The target is a sulfur carrier protein from Actinomycetes, possibly just one domain of it, and the binder is a nanobody of 113 residues.

Target sequence: MSGGDQAHGTGRARLRITLNGEPHDADPGTTVRGLVEHVTGHRVGDDGHRPDGGRLGVAVAVDETVVPRSRWSARTLVDGERVDVVTAVQGG

Starting nanobody: DVQLQASGGGSVQAGGSLRLSCVASQNISRFVLMGWYRQVPGSQRERVALILLDYTRYAGSVEGRFTISRDNAKNSIYLQMNNLKPEDSAVYYCRAVDSPGYWGQGTQVTVSS

Computed backbone of the complex, before any changes:
Amino acid sequence: MSGGDQAHGTGRARLRITLNGEPHDADPGTTVRGLVEHVTGHRVGDDGHRPDGGRLGVAVAVDETVVPRSRWSARTLVDGERVDVVTAVQGG
Amino acid sequence: DVQLQASGGGSVQAGGSLRLSCVASQNISRFVLMGWYRQVPGSQRERVALILLDYTRYAGSVEGRFTISRDNAKNSIYLQMNNLKPEDSAVYYCRAVDSPGYWGQGTQVTVSS
């Protein structure tokens, strides 16, 4: 039952979300912008665009509600949320 | 008050193809999220394909074999299913969301080996 004894560093609870249909753990305070950076591997500015001016074909929904690019940096994740980060990737 | 009517299911041999259709009673351009889900008895409904705005994503088990699409002029969402396998057998449901979300009635797909 209680197999959760950790070495040190057990003081911060991680968020458990669903990311693109799979369980995902994130640190408290993680924003949609941070999650987009994780998923795409690109740096993403506060406005939701790449700082180098490159294209970033990404759409995001949290619990089936679209989060527009201008809100990515302000939208913190909440435990239990379902997040879809959908990119223009090969093979559809 | 959106009605979604799914159709196109049936029986097919492994390796075959089927095309599912989902016709909406209202203009589908209003939906920002659309998808196809499937369910076998005793299991939770699994999403197999998603359109979010204009981007698509697929479950790994169907990627490369299934294609979701929409035709705004026909108020329809489609799922083209190629190279079908027995494990694809399920009731398939379409979903469309513009806060709130709507479900279609299921259409049965049966794939025999």

The site comprises the target's strand residues Val58 to Ala61, Asp84, Val86 and Thr87, along with loop residues Asn20, Gly57, Glu64 to Val66 and Ala88. Numbering is sequential along each chain and follows no antibody scheme. Every structure and outcome here is a model's prediction, untested by experiment.

Each candidate is built on, and compared with, the running best, initially the starting nanobody.

Q: In the binder's CDR2, Tyr55 covers target Gly57 to Ala59 and Val86 to Ala88, while Arg57 meets target Asn20 and Val86. With phenylalanine in place of Tyr55 and asparagine in place of Arg57, does the candidate gain or lose predicted affinity?

A: It loses a great deal, and no reliable binding arrangement emerges. Losing tyrosine's hydroxyl or arginine's reach could be responsible.

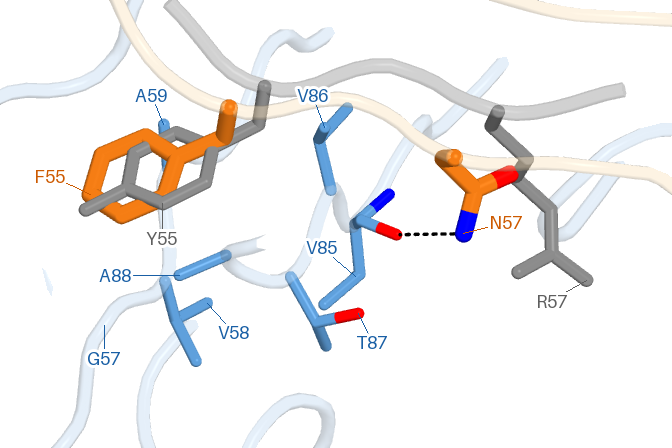
Phenylalanine for Tyr55 and asparagine for Arg57, with target Gly57 to Ala59 and Val85 to Ala88; old side chains are gray, new ones orange and target residues blue. In every panel, a dashed line is a polar contact in that particular model; the description keeps to bonds found in a majority of the models.

Q: The binder's Leu33, in CDR1, rests against target Glu64, and its Tyr58, in CDR2, has no lasting contact. Do lysine in place of Leu33 and phenylalanine in place of Tyr58 reduce predicted binding?

A: Yes, sharply, leaving the complex uncertain. Lysine might seem a natural partner for glutamate, but the binder's Arg95 already pairs with it, so another positive charge may be unwelcome. Neither change is isolated.

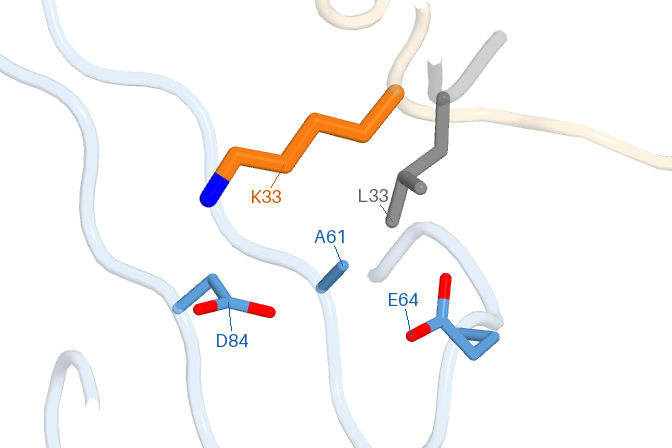
Lysine for Leu33, with target Ala61, Glu64 and Asp84.

Q: The binder's Leu52, in CDR2, nestles against target Ala59, Val60, Ala61 and Val86. How does phenylalanine in place of Leu52 alter the modelled interaction?

A: It is greatly diminished, with no dependable placement on the target. Both side chains are hydrophobic, so the likely problem is fitting a larger, rigid ring where leucine sits.

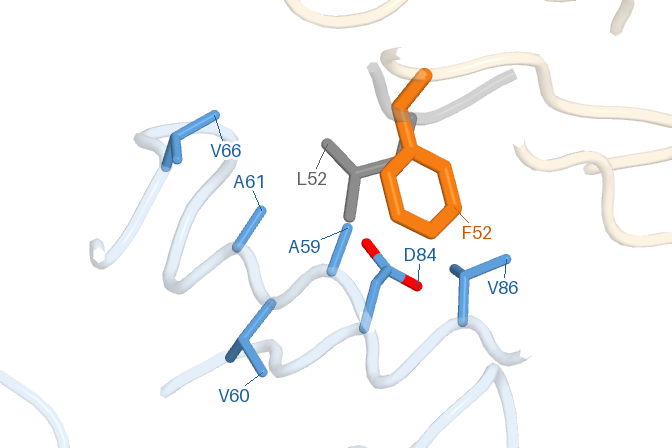
Phenylalanine for Leu52, overlaid on the earlier pose, with target Ala59 to Ala61, Val66 and Val86.

Q: The binder's Arg95, in CDR3, forms a salt bridge with target Glu64. Is glycine in place of Arg95 tolerated without loss of predicted affinity?

A: No, the loss is large and the binding mode unresolved. Glycine cannot supply the charge pair, which probably helps anchor the nanobody.

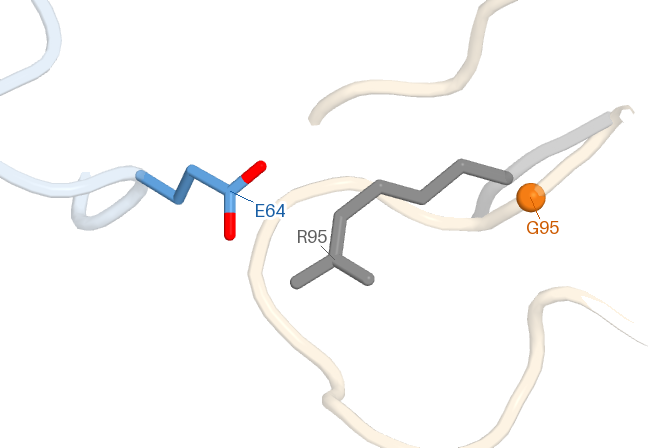
Glycine for Arg95, overlaid on the earlier pose, with target Glu64.

Q: The binder's Thr56, in CDR2, grazes target Val86 and Thr87, next to Arg57 on target Asn20 and Val86. With isoleucine in place of Thr56 and tyrosine in place of Arg57, is affinity expected to rise or fall?

A: It falls steeply, and no trustworthy complex forms. This edge may prefer a flexible, polar side chain to a ring, though isoleucine could also contribute.

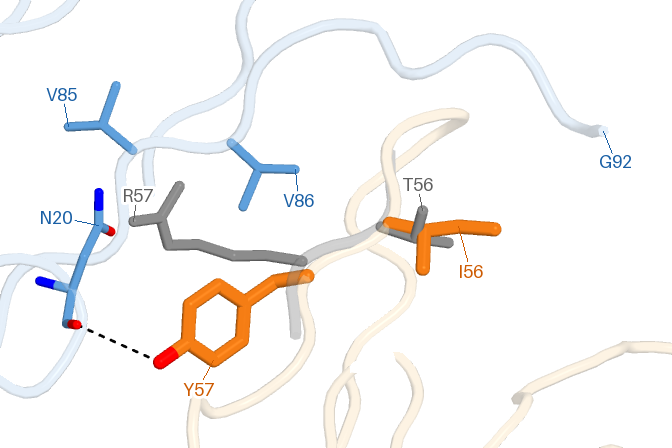
Isoleucine for Thr56 and tyrosine for Arg57, with target Asn20, Val85 and Val86.

Q: The binder's Tyr58 makes no persistent contact with the target. Does alanine in place of Tyr58 reduce predicted binding?

A: No, it increases it, and Ala58 joins the running best. Alanine makes no lasting contact either, and the binder's Arg57 loses its contact with target Val86 in this model. The contacts do not explain the gain.

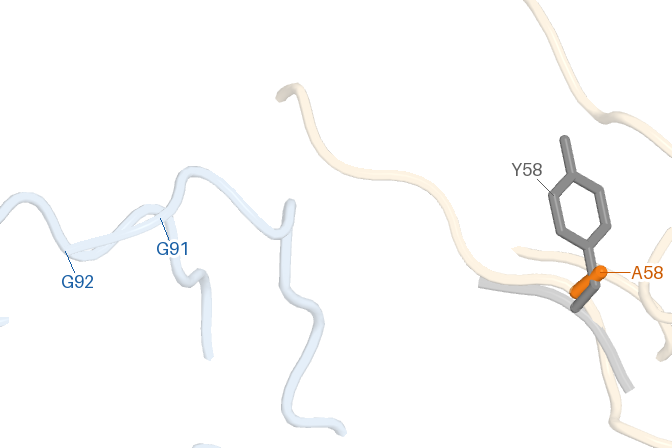
Alanine for Tyr58, with target Gly91 and Gly92.

Q: The binder's Leu33 lies against target Glu64, and its Tyr55 spans target Gly57 to Ala59 and Val86 to Ala88. How do glutamine in place of Leu33 and leucine in place of Tyr55 alter the modelled interaction?

A: It is enhanced, and both changes are carried forward. Gln33 still meets target Glu64, while Leu55 keeps all of tyrosine's partners except target Gly57. Glutamine plausibly suits an acidic neighbour and leucine a mostly hydrophobic patch, but the credit cannot be divided.

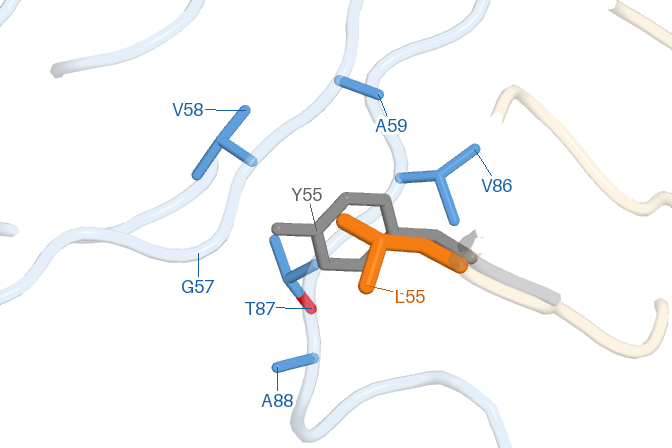
Leucine for Tyr55, with target Gly57 to Ala59 and Val86 to Ala88.

Q: The binder's Leu50, in CDR2, contacts target Asp84, and its Val97, in CDR3, contacts target Glu64. Are proline in place of Leu50 and threonine in place of Val97 tolerated without loss of predicted affinity?

A: No, much is lost, and the nanobody has no convincing position. Proline may distort the backbone leading into CDR2, although threonine's added polarity cannot be excluded.

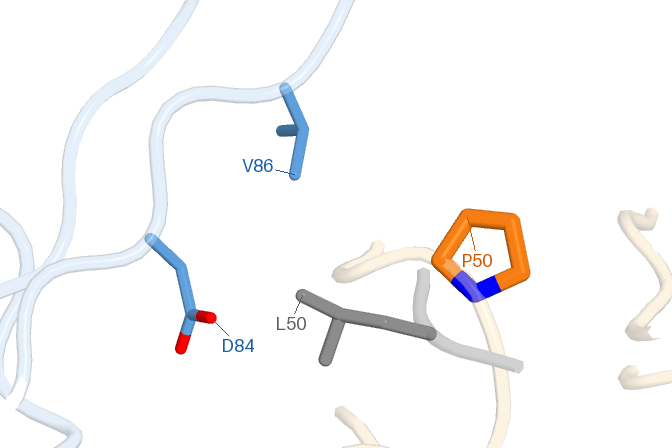
Proline for Leu50, with target Asp84 and Val86.

Q: The binder's Leu52 sits on target Ala59 to Ala61 and Val86, and its Arg95 pairs with target Glu64. With phenylalanine in place of Leu52 and isoleucine in place of Arg95, does the candidate gain or lose predicted affinity?

A: It loses heavily, with no reliable complex. The ring was already damaging alone, and isoleucine, like glycine, cannot form the salt bridge.

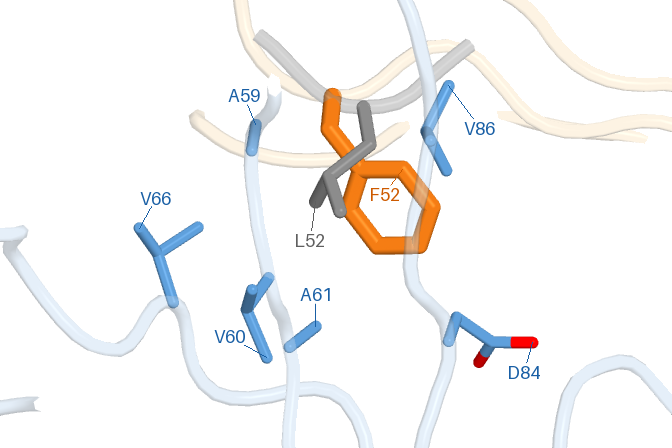
Phenylalanine for Leu52, with target Ala59 to Ala61, Val66 and Val86.

Q: In the running best, the binder's Ala58 just brushes target Gln90. Does phenylalanine in place of Ala58 reduce predicted binding?

A: No, binding holds at about the same level, and Ala58 stays. Phe58 finds no lasting partner, though the binder's Gln33 gains a hydrogen bond to target Glu64. Since a ring is acceptable here, smaller size alone is unlikely to explain alanine's advantage over tyrosine.

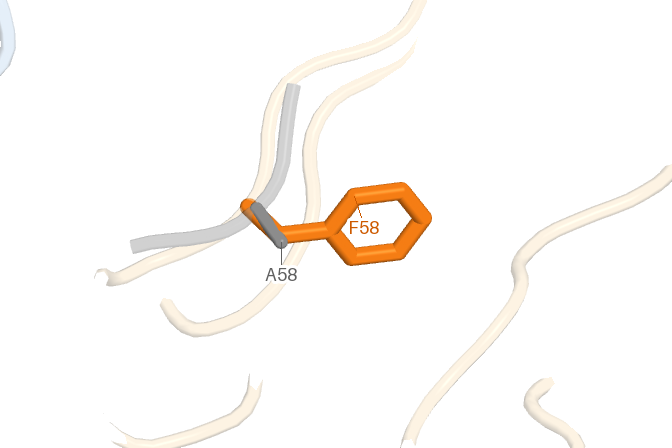
Phenylalanine for Ala58, with no target residue close enough to draw.

Q: The binder's Gln33 touches target Glu64, and its Arg57 now reaches target Asn20, Val86 and Gln90. How do proline in place of Gln33 and lysine in place of Arg57 alter the modelled interaction?

A: It is severely diminished, and the docking becomes uncertain. Proline may bend CDR1 unfavorably, or lysine, despite keeping the charge, may not substitute for arginine's broad, flat tip.

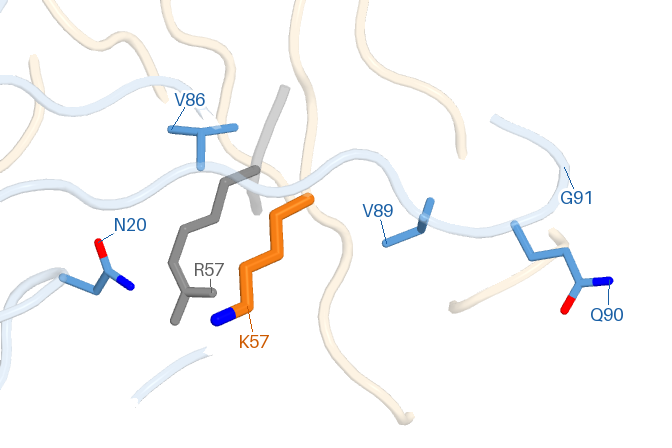
Lysine for Arg57, with target Asn20, Val86 and Gln90.

Q: The binder's Arg57 lies along target Asn20, Val86 and Gln90, and its Val97 against target Glu64. Are serine in place of Arg57 and alanine in place of Val97 tolerated without loss of predicted affinity?

A: No, affinity is lost. Ser57 only skims target Val86, while Ala97 still reaches target Glu64. The binder's Gln33 gains a hydrogen bond to target Asp84, and its framework Arg47 now touches target Asn20, but these apparently cannot make up for the two shorter side chains.

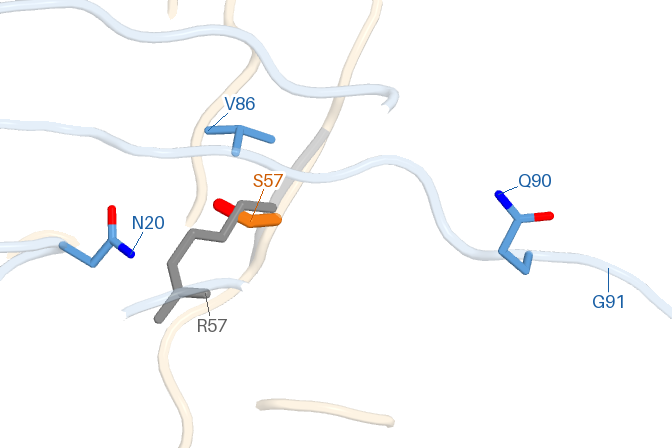
Serine for Arg57, with target Asn20, Val86 and Gln90.

Q: The binder's Leu52 covers target Ala59 to Ala61 and Val86, and its Val97 adjoins target Glu64. With glycine in place of Leu52 and leucine in place of Val97, is affinity expected to rise or fall?

A: It falls a long way, leaving no credible binding arrangement. Glycine probably leaves a gap where phenylalanine seemed too bulky, though Leu97 may share the blame.

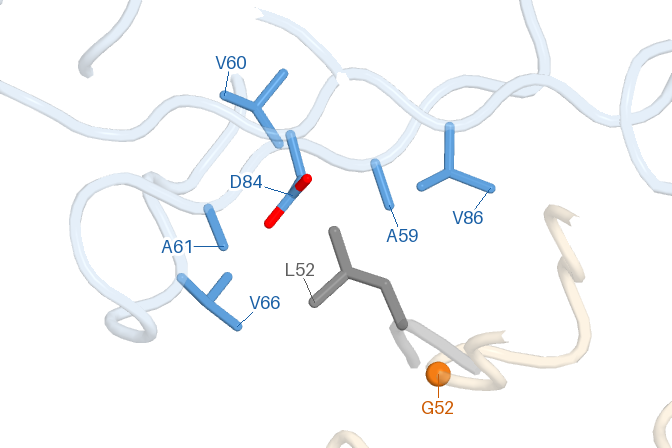
Glycine for Leu52, overlaid on the earlier pose, with target Ala59 to Ala61, Val66 and Val86.

Q: The binder's Leu50 leans on target Asp84, and its Arg95 bridges to target Glu64. Do methionine in place of Leu50 and asparagine in place of Arg95 reduce predicted binding?

A: Yes, greatly. Met50 keeps target Asp84 and adds target Val86, but Asn95 has no stable contact. The missing salt bridge is the likelier cause, consistent with glycine and isoleucine at that position.

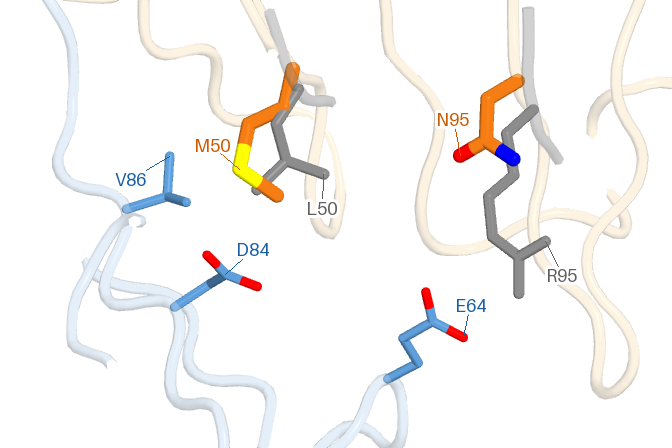
Methionine for Leu50 and asparagine for Arg95, with target Glu64, Asp84 and Val86.

Q: In CDR1, the binder's Val32 touches target Val66 and its Gln33 touches target Glu64. How do asparagine in place of Val32 and leucine in place of Gln33 alter the modelled interaction?

A: They leave it essentially unaltered, so the running best stands. Each new residue keeps its predecessor's partner. Leucine's uneventful return hints that Leu55 mattered more than Gln33 earlier, though Asn32 could be masking a difference.

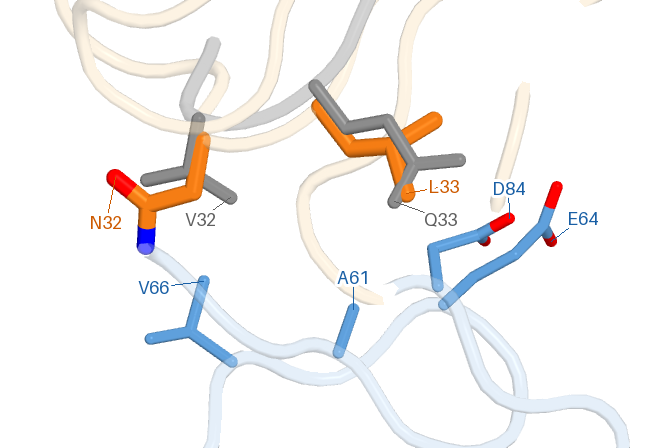
Asparagine for Val32 and leucine for Gln33, with target Ala61, Glu64, Val66 and Asp84.

Q: The binder's Thr56 lightly touches target Val86, Thr87 and Gln90, and its Arg57 contacts target Asn20, Val86 and Gln90. Are arginine in place of Thr56 and phenylalanine in place of Arg57 tolerated without loss of predicted affinity?

A: No, affinity drops. Arg56 remains a glancing contact and Phe57 keeps target Asn20 and Val86, but neither reaches target Gln90. An arginine one position over apparently cannot do the same job.

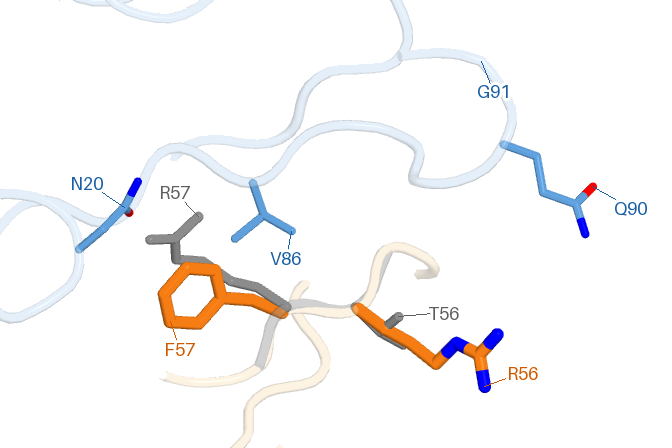
Arginine for Thr56 and phenylalanine for Arg57, with target Asn20, Val86 and Gln90.

Q: The binder's Gln33 and Leu50 rest against target Glu64 and Asp84, respectively. With tyrosine in place of Gln33 and asparagine in place of Leu50, does the candidate gain or lose predicted affinity?

A: It loses substantially. Tyr33 still meets target Glu64, which also gains a hydrogen bond from the binder's Tyr37 and close packing from its Arg95. Asn50, however, only grazes target Asp84 and Val86. Looser packing there, or crowding by the new ring, may outweigh the additions.

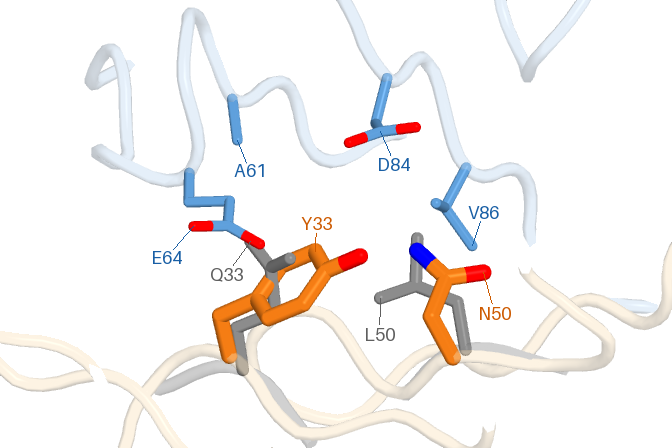
Tyrosine for Gln33 and asparagine for Leu50, with target Ala61, Glu64, Asp84 and Val86.

Q: The binder's Val32 sits against target Val66, while its Asp54, in CDR2, has no lasting contact. Do proline in place of Val32 and glycine in place of Asp54 reduce predicted binding?

A: No, they increase it, and both enter the running best. Pro32 keeps target Val66 and Gly54 stays out of steady contact, so the contacts offer no explanation. Proline might steady CDR1, or glycine might ease the CDR2 turn.

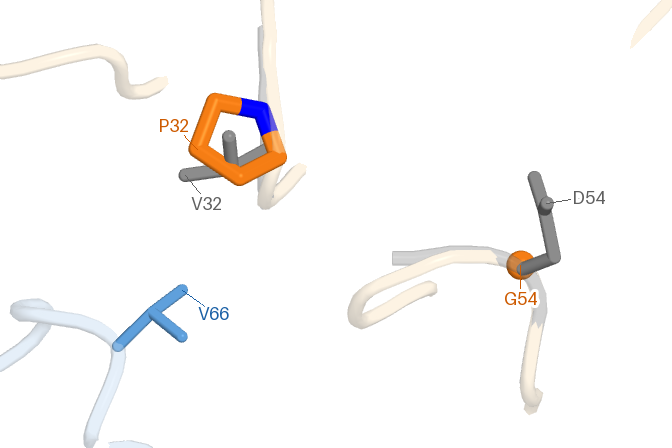
Proline for Val32 and glycine for Asp54, with target Val66.

That candidate is the best overall, carrying Pro32, Gln33, Gly54, Leu55 and Ala58. It is predicted to bind far better than the starting nanobody, with a confidently modelled interface.

Final nanobody: DVQLQASGGGSVQAGGSLRLSCVASQNISRFPQMGWYRQVPGSQRERVALILLGLTRAAGSVEGRFTISRDNAKNSIYLQMNNLKPEDSAVYYCRAVDSPGYWGQGTQVTVSS

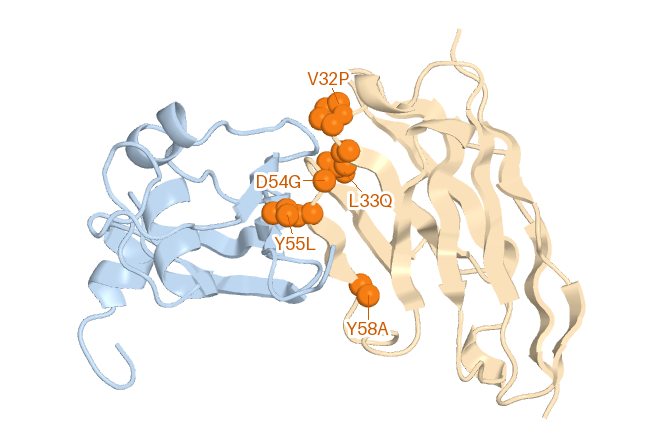
The whole final complex, with the target pale blue, the binder pale orange and side chains that differ from the start as orange spheres.

The predictions favor a binder that covers this target's hydrophobic strands with aliphatic side chains and meets its acidic residues with arginines. The binder's Leu52, Leu53 and Leu55 together cover target Val58 to Ala61, Val66 and Val86 to Ala88. Its Arg95 pairs with target Glu64 and its Arg47 with target Asp84, although Arg47 and Leu53 are never varied.

Around that core, the predictions favor keeping the binder's Arg57 against target Asn20 and Val86, Leu50 against target Asp84, and Val97 against target Glu64, though this evidence comes from paired changes. Binder position 33 accepts glutamine or leucine, position 58 does as well with phenylalanine as with alanine, and Pro32 with Gly54 helps as a pair.

The clearest things to avoid in the binder are a phenylalanine at position 52 and the loss of Arg95. Glycine at 52, proline or asparagine at 50, and lysine, proline or tyrosine at 33 are also suspect, though each appears only alongside another change.